Engineer: The target is flavodoxin from Maridesulfovibrio salexigens: MSKSLIVYGSTTGNTETAAEYVAEAFENKEIDVELKNVTDVSVADLGNGYDIVLFGCSTWGEEEIELQDDFIPLYDSLENADLKGKKVSVFGCGDSDYTYFCGAVDAIEEKLEKMGAVVIGDSLKIDGDPERDEIVSWGSGIADKI

The starting binder is a nanobody, numbered sequentially along its chain: QWQLVESGGGLVQAGGSLRLSCTASGFTSNIATNGWYRQTAGNEREWVAFILRDGKTLYADSVKGRFTISRDNAKNTVYLQMNSLKPEDTAVYYCAAQVYVGGYPYKYWGQGTPVTVSS

Co-folded model of the target and the binder:
């Protein structure tokens, strides 16, 4: 059985809800899922034998790319993770009226690529409130590529 | 207008202490997190410490054990107690807040307070 880790930063619960829907999609594909708040994860934990690691982070800056604060410590130390060759994917909530729609998702994905991680599929950029069917569909697509 | 005002910066000898304050005005009740960042000349701003809505605190490795963030909700003030200061702690220190206003997430910054640690 494939093993996955989903790490999320969430303030209002939207990105947590999105992460729960991704976990549902993975469980429906018989993938073992660990769902963790980013504040409960160390950089060392990321390299612990998962087949895929997913990162969920909301974007907070209207005119600038600002990651959700809880996620910033992990993001800043992410290059220390043992993720070279690791399958990864990124999702998050944002607002399409902002200059950089889901810029936190793009920033995390860019850093992962520079580290040599293998980015699976297209990232999921959620405009506003998470919609279950959209997210489960996306998550099922990612699961098929593991 | 919403604003964050830092105070408490200055010149201090290595090994000394400073306490920074950040007072929020105009904000009502929608601050989700408070944080401190610092910036040295020619470098990007780096996070130092956060205090989250539930009171959980996070620290950069470079300051852990020396700096303590705390919050006084009655005064709308966040503090950074900086002990055992080193010359490499020299920077402009910025207070920041992530806030949720009218359903939208924003981040606001103070003007910064300079800290110089002499050897």
């Amino acid at each position: 059985m494939s093993k996955s880790l989903i790490v999320y930063g969430s303030t209002t619960g939207n990105t947590e809800t999105a992460a729960e829907y991704v976990a549902e999609a993975f469980e429906n594909k018989e993938i073992d899922v660990e769902l963790k708040n980013v504040t409960d994860v160390s950089v060392a934990d990321l390299g612990n034998g998962y087949d895929i690691v997913l990162f969920g982070c909301s974007t907070w800056g209207e005119e600038e790319i600002e990651l959700q604060d809880d996620f910033i410590p992990l993001y800043d130390s992410l290059e220390n993770a043992d993720l070279k060759g690791k399958k990864v994917s990124v999702f998050g909530c944002g607002d399409s009226d902002y200059t950089y729609f889901c810029g936190a998702v793009d920033a995390i994905e860019e850093k992962l690529e520079k580290m040599g991680a293998v980015v699976i599929g297209d990232s999921l950029k959620i405009d506003g409130d998470p919609e279950r069917d959209e997210i489960v569909s996306w998550g099922s697509g990612i699961a098929d590529k593991i | 207008q919403w604003q964050l005002v830092e105070s408490g910066g200055g010149l201090v000898q290595a090994g000394g202490s400073l306490r920074l304050s950040c007072t929020a005005s105009g904000f009502t009740s929608n601050i989700a997190t408070n944080g401190w960042y610092r910036q040295t000349a020619g470098n990007e701003r780096e996070w130092v410490a956060f205090i989250l809505r539930d009171g959980k605190t996070l620290y950069a490795d470079s300051v852990k054990g020396r700096f303590t963030i705390s919050r006084d909700n009655a005064k709308n003030t966040v503090y950074l107690q900086m002990n055992s200061l080193k010359p490499e702690d020299t920077a402009v220190y910025y207070c920041a807040a992530q806030v949720y206003v009218g359903g939208y997430p924003y981040k606001y910054w103070g003007q910064g307070t300079p800290v110089t640690v002499s050897s």

Analyst: All structures and binding effects here are computed predictions, not measurements.

Engineer: The first round is p.Lys107Asn, in the binder's CDR3 loop. The lysine forms salt bridges with target Glu66 and Asp69. Does the variant outperform the start?

Analyst: No, it is predicted to underperform. Its pose is uncertain, but neutral asparagine presumably forfeits the attraction to those two acids.

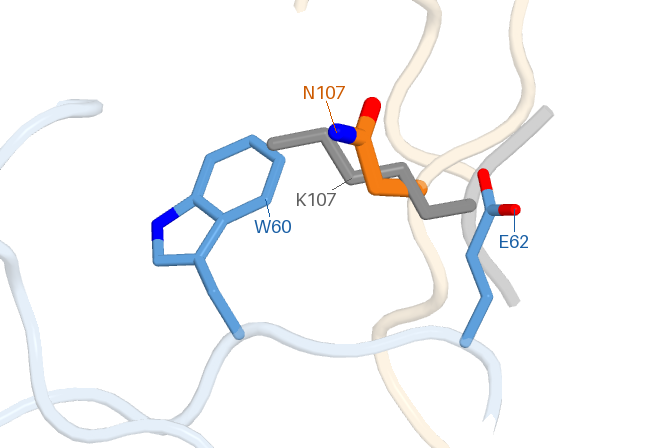
Overlay for p.Lys107Asn near target Trp60 and Glu62, with the old side chain gray, the new orange and target residues blue. The close-ups each come from a single predicted structure, whose polar contacts are dashed; some don't hold up in repeat predictions, and the text doesn't count them.

Engineer: Consider p.Pro105Phe. This CDR3 proline rests against target Trp60 and Tyr98, and its backbone hydrogen-bonds to the latter. Worth it?

Analyst: Probably not; predicted binding falls. No reliable pose emerges, though proline's rigid ring may shape the loop to fit those aromatics.

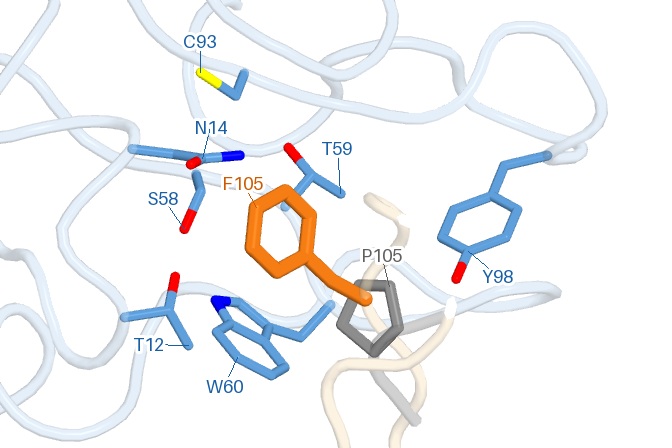
p.Pro105Phe, with target residues including Trp60 and Tyr98.

Engineer: True or false: p.Pro105Glu, replacing that same proline, leaves binding about equal.

Analyst: Likely false; the prediction is that it probably binds worse. Its contacts are unresolved, but a flexible acid seems a poor substitute against aromatic rings.

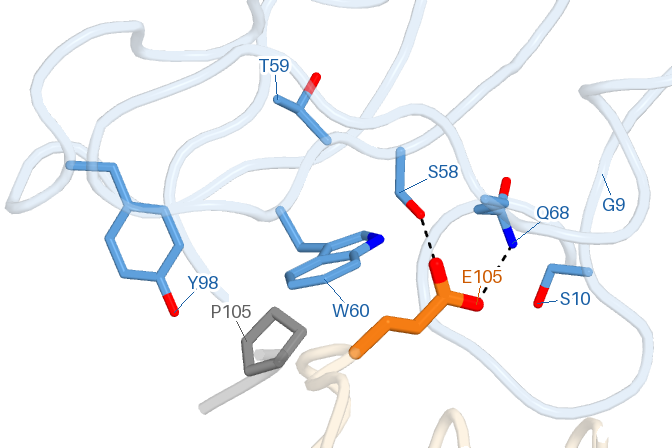
p.Pro105Glu, with target residues including Trp60, Gln68 and Tyr98.

Engineer: Suppose the binder acquires p.Pro105Trp+p.Tyr106Phe, changing both the proline and the tyrosine lying against target Glu62. Which way does binding move?

Analyst: Downward, by prediction. The geometry is unclear and the two effects cannot be separated, although losing proline is again a plausible cause.

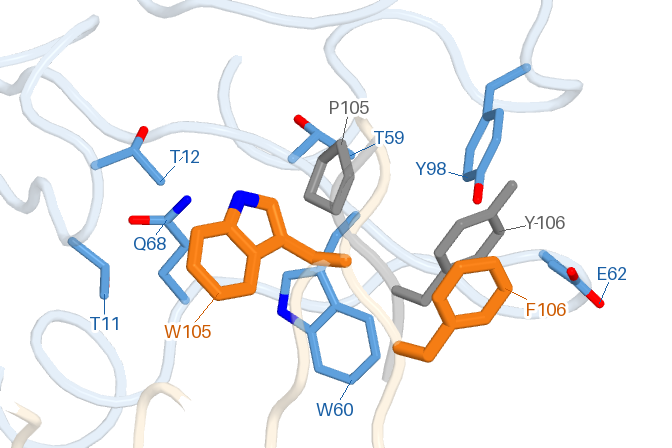
p.Pro105Trp+p.Tyr106Phe, with target residues including Trp60, Glu62 and Tyr98.

Engineer: Binder Gln98, in CDR3, contacts target Trp60, Gln68 and Asp69, hydrogen-bonding to the Leu67 and Asp69 backbones and the Asp69 side chain. Should p.Gln98Asn worry me?

Analyst: Yes, binding is predicted to worsen. There is no dependable pose, but a side chain one carbon shorter may not reach those partners.

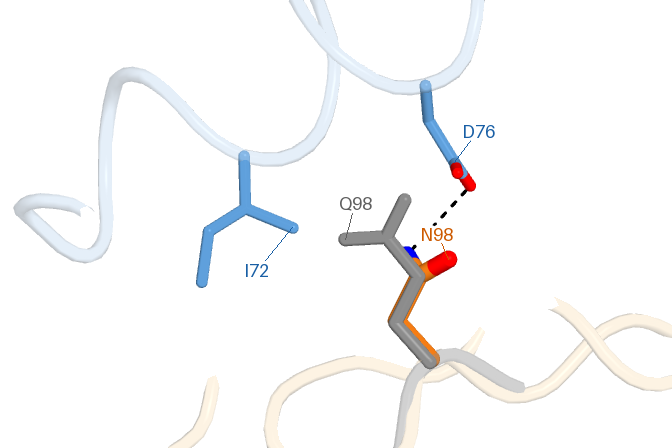
Overlay for p.Gln98Asn near target Ile72 and Asp76.

Engineer: Does p.Lys107His, replacing the lysine paired with target Glu66 and Asp69, beat the best design so far?

Analyst: No, its predicted binding is weaker, and its placement unsettled. Histidine, like asparagine, is shorter and mostly uncharged, so it probably cannot keep the salt bridges.

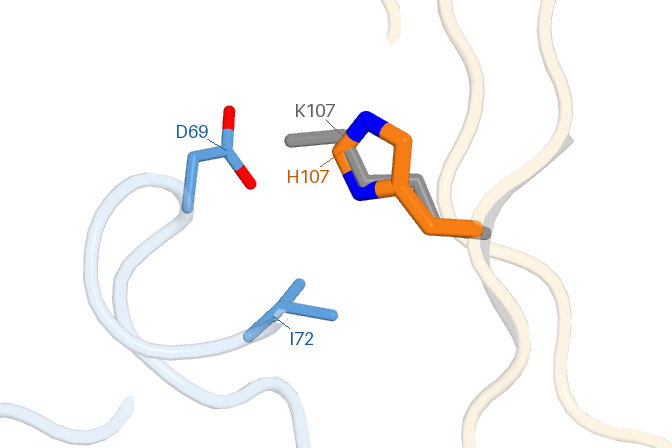
Overlay for p.Lys107His near target Asp69 and Ile72.

Engineer: Is p.Gln98Lys worthwhile? It replaces the glutamine hydrogen-bonded to target Leu67 and Asp69.

Analyst: Probably not; binding is expected to drop. The new contacts are uncertain. Glutamine both donates and accepts hydrogen bonds, whereas lysine's side chain only donates, which may matter more here than charge.

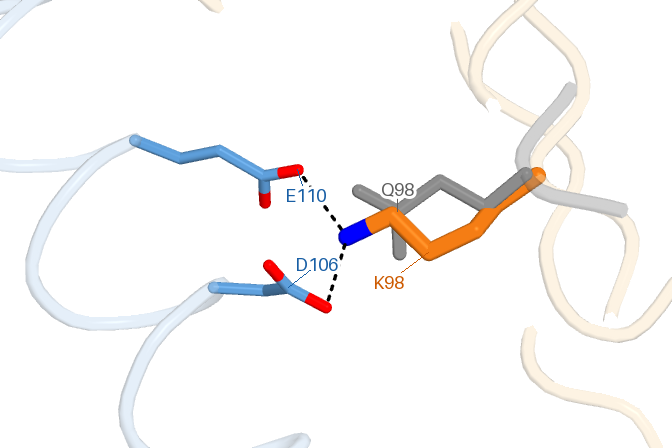
Overlay for p.Gln98Lys near target Asp106 and Glu110.

Engineer: Claim: p.Pro105Met, at the proline against target Trp60 and Tyr98, makes little difference. True or false?

Analyst: False; modelled binding is worse, with no trustworthy pose. Aromatic, acidic and flexible nonpolar replacements all appear to lose, suggesting proline's shape is what counts.

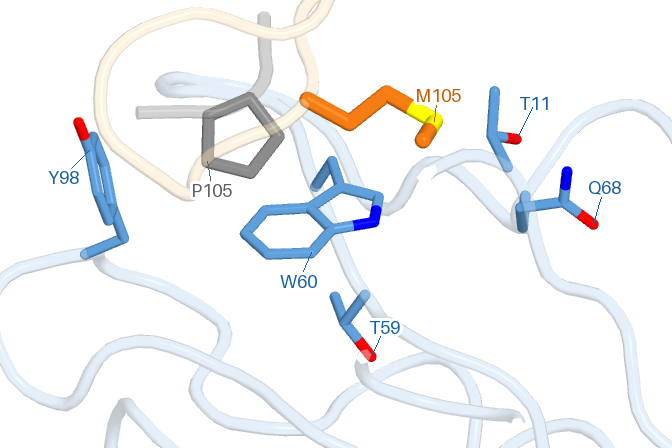
p.Pro105Met, with target residues including Trp60 and Tyr98.

Engineer: Binder Phe50, in CDR2, sits against target Asp69, Ile72 and Pro73. Where would p.Phe50Tyr send binding?

Analyst: Most likely down, the prediction says. The pose is doubtful, but an added hydroxyl may crowd this helical patch or be costly to bury. The start remains the best design so far.

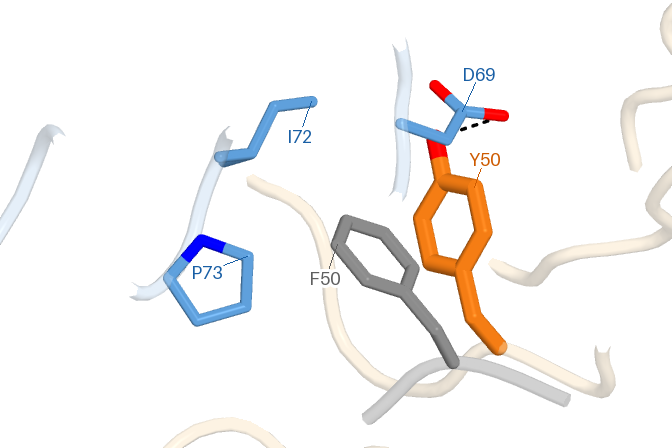
p.Phe50Tyr, with target Asp69, Ile72 and Pro73.

Engineer: In CDR3, p.Tyr104Arg replaces a tyrosine that leans on target Asp95. Any cause for concern?

Analyst: No, it is predicted to enhance binding greatly. Arginine forms salt bridges with target Asp95 and Asp97, so its positive charge likely suits this acidic loop better than a neutral ring. The mutation is kept.

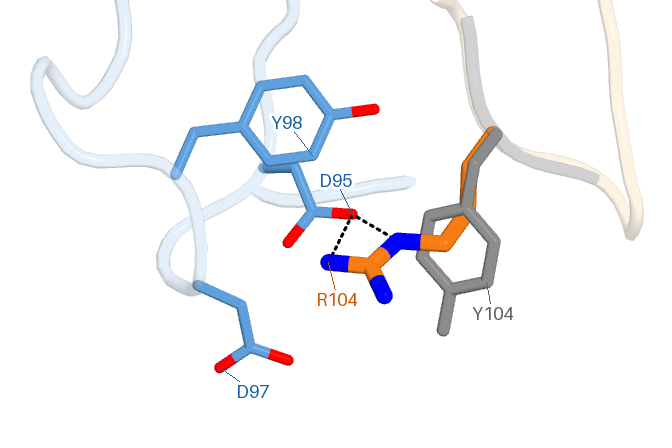
p.Tyr104Arg, with target Asp95, Asp97 and Tyr98.

Engineer: Binder Val99, also in CDR3, only grazes target Trp60. Is it correct that adding p.Val99Ala improves on the best design so far?

Analyst: Correct, predicted binding improves, and it carries forward. Alanine makes equally marginal contact, so the contacts don't explain the gain.

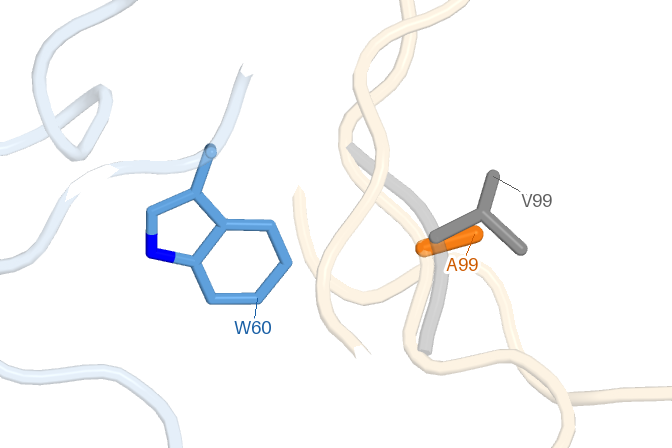
p.Val99Ala, with target Trp60.

Engineer: What about p.Arg53Ile in CDR2? The arginine hydrogen-bonds to the backbone of target Thr11. Worth making?

Analyst: Probably, yes; a gain is predicted, so it stays. Isoleucine loses that bond and merely brushes the threonine, leaving the reason unclear.

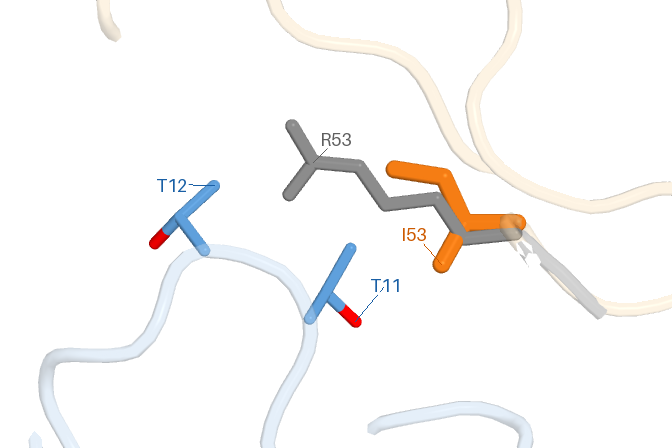
p.Arg53Ile, with target Thr11 and Thr12.

Engineer: Now p.Lys56Ile+p.Tyr106Lys. Binder Lys56, in CDR2, hydrogen-bonds to target Thr39 and pairs with Asp40, while binder Tyr106 touches target Glu62. True or false: binding stays about equal.

Analyst: True, as computed, and neither is kept. Binder Lys106 gains a salt bridge to target Glu62, while binder Ile56 loses both polar links and scarcely reaches target Thr39. Elsewhere, binder Ile53 and Leu58 settle against target Thr11 and Thr39 respectively, and binder Pro105 loses its packing with target Tyr98. Gains and losses may cancel.

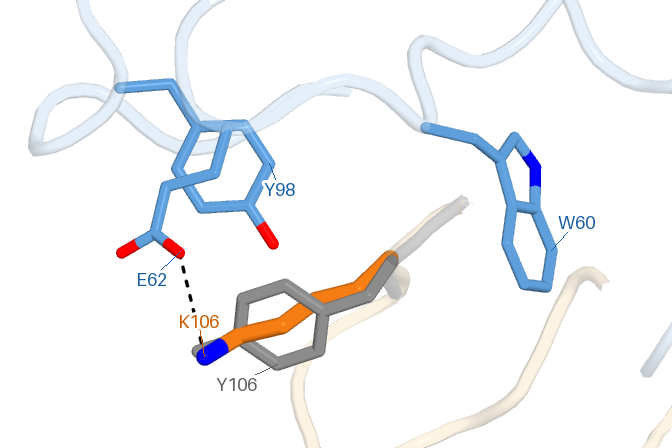
p.Tyr106Lys, with target Trp60, Glu62 and Tyr98.

Engineer: If p.Phe50Asn removes the ring lying on target Asp69, Ile72 and Pro73, which direction does binding take?

Analyst: Sharply downward, by prediction. Asparagine touches target Asp69 and hydrogen-bonds to its backbone, but leaves Ile72 and Pro73. Binder Ile31 and Leu58 pick up contacts with target Thr12 and Thr39 respectively, apparently too little to replace the lost hydrophobic packing.

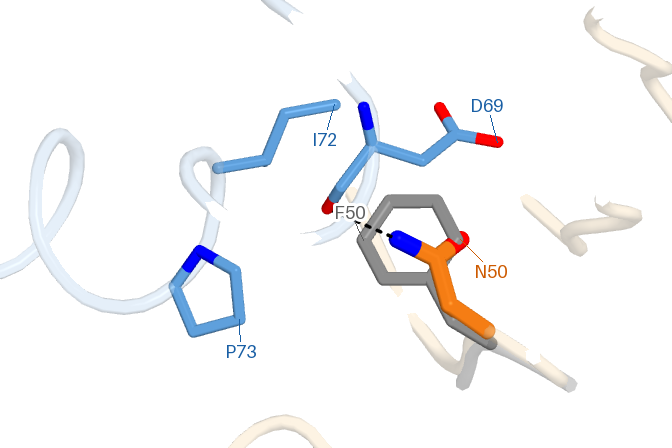
p.Phe50Asn, with target Asp69, Ile72 and Pro73.

Engineer: Should I worry about p.Gln98Tyr, at the glutamine bonded to target Leu67 and Asp69?

Analyst: Yes, expected binding is far worse, with no clear pose. Shorter, charged and now bulky replacements all lose, suggesting this site needs glutamine's particular reach and hydrogen bonding.

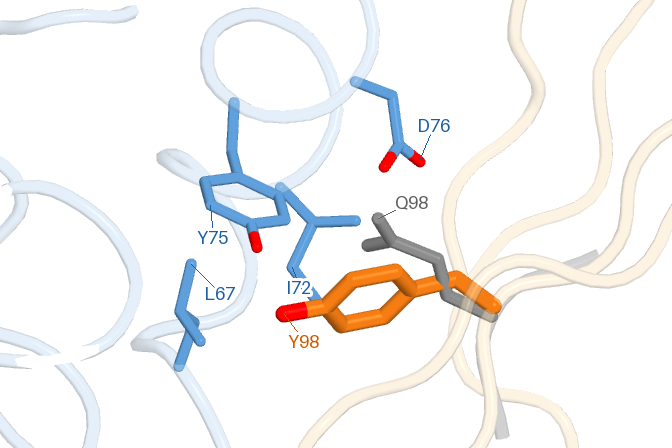
Overlay for p.Gln98Tyr near target Leu67, Ile72, Tyr75 and Asp76.

Engineer: Binder Asn30, in CDR1, has no lasting target contact, and binder Tyr100, in CDR3, lies against target Thr12 and Trp60. Does p.Asn30Gly+p.Tyr100Phe outperform the best design so far?

Analyst: Yes, it is predicted to, and both are kept. Glycine likewise makes no stable contact, and phenylalanine retains both partners. Shedding the hydroxyl may ease burial, or glycine may relax its loop, but neither mutation can be credited alone.

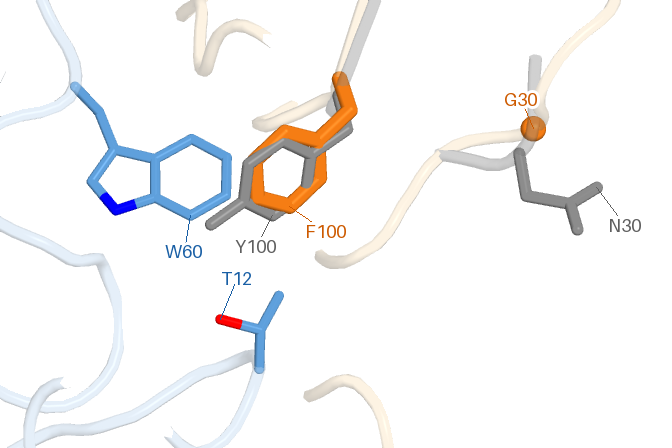
p.Asn30Gly+p.Tyr100Phe, with target Thr12 and Trp60.

Engineer: Which design ranks best overall?

Analyst: The one carrying p.Asn30Gly+p.Arg53Ile+p.Val99Ala+p.Tyr100Phe+p.Tyr104Arg. Its interface is confidently modelled, and its predicted binding far exceeds the start's: QWQLVESGGGLVQAGGSLRLSCTASGFTSGIATNGWYRQTAGNEREWVAFILIDGKTLYADSVKGRFTISRDNAKNTVYLQMNSLKPEDTAVYYCAAQAFVGGRPYKYWGQGTPVTVSS

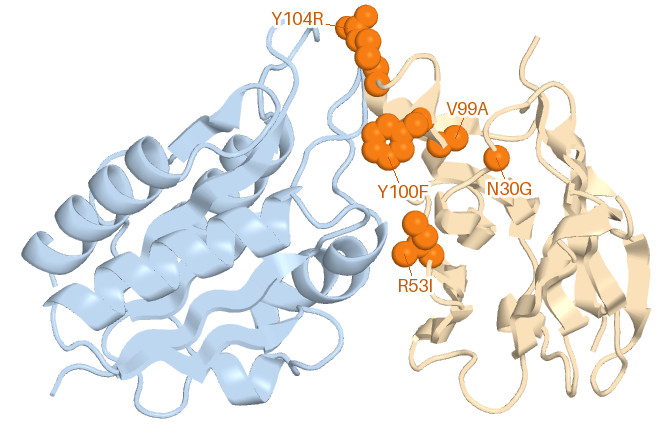
The final complex, with the target pale blue, the binder pale orange and side chains that differ from the start as orange spheres.

Engineer: So what does this target want from a binder?

Analyst: The predictions favor long, positive side chains at its acidic patches: binder Arg104 by target Asp95, and binder Lys107 by target Glu66 and Asp69. They favor aromatic packing too, with binder Phe50 and framework Trp47 over target Ile72 and Pro73, though Trp47 is never varied. Around target Trp60, they favor binder Gln98 for its hydrogen bonds to nearby Leu67 and Asp69, a rigid proline at binder position 105 and a ring at 100. Binder Ala99 and Ile53 are also preferred, for less evident reasons.

They disfavor replacing the binder's Gln98 or Pro105, removing the charge at 107, or adding polarity at 50. Even on this acidic target, positive charge appears to help only where it can reach an acid without displacing a better interaction.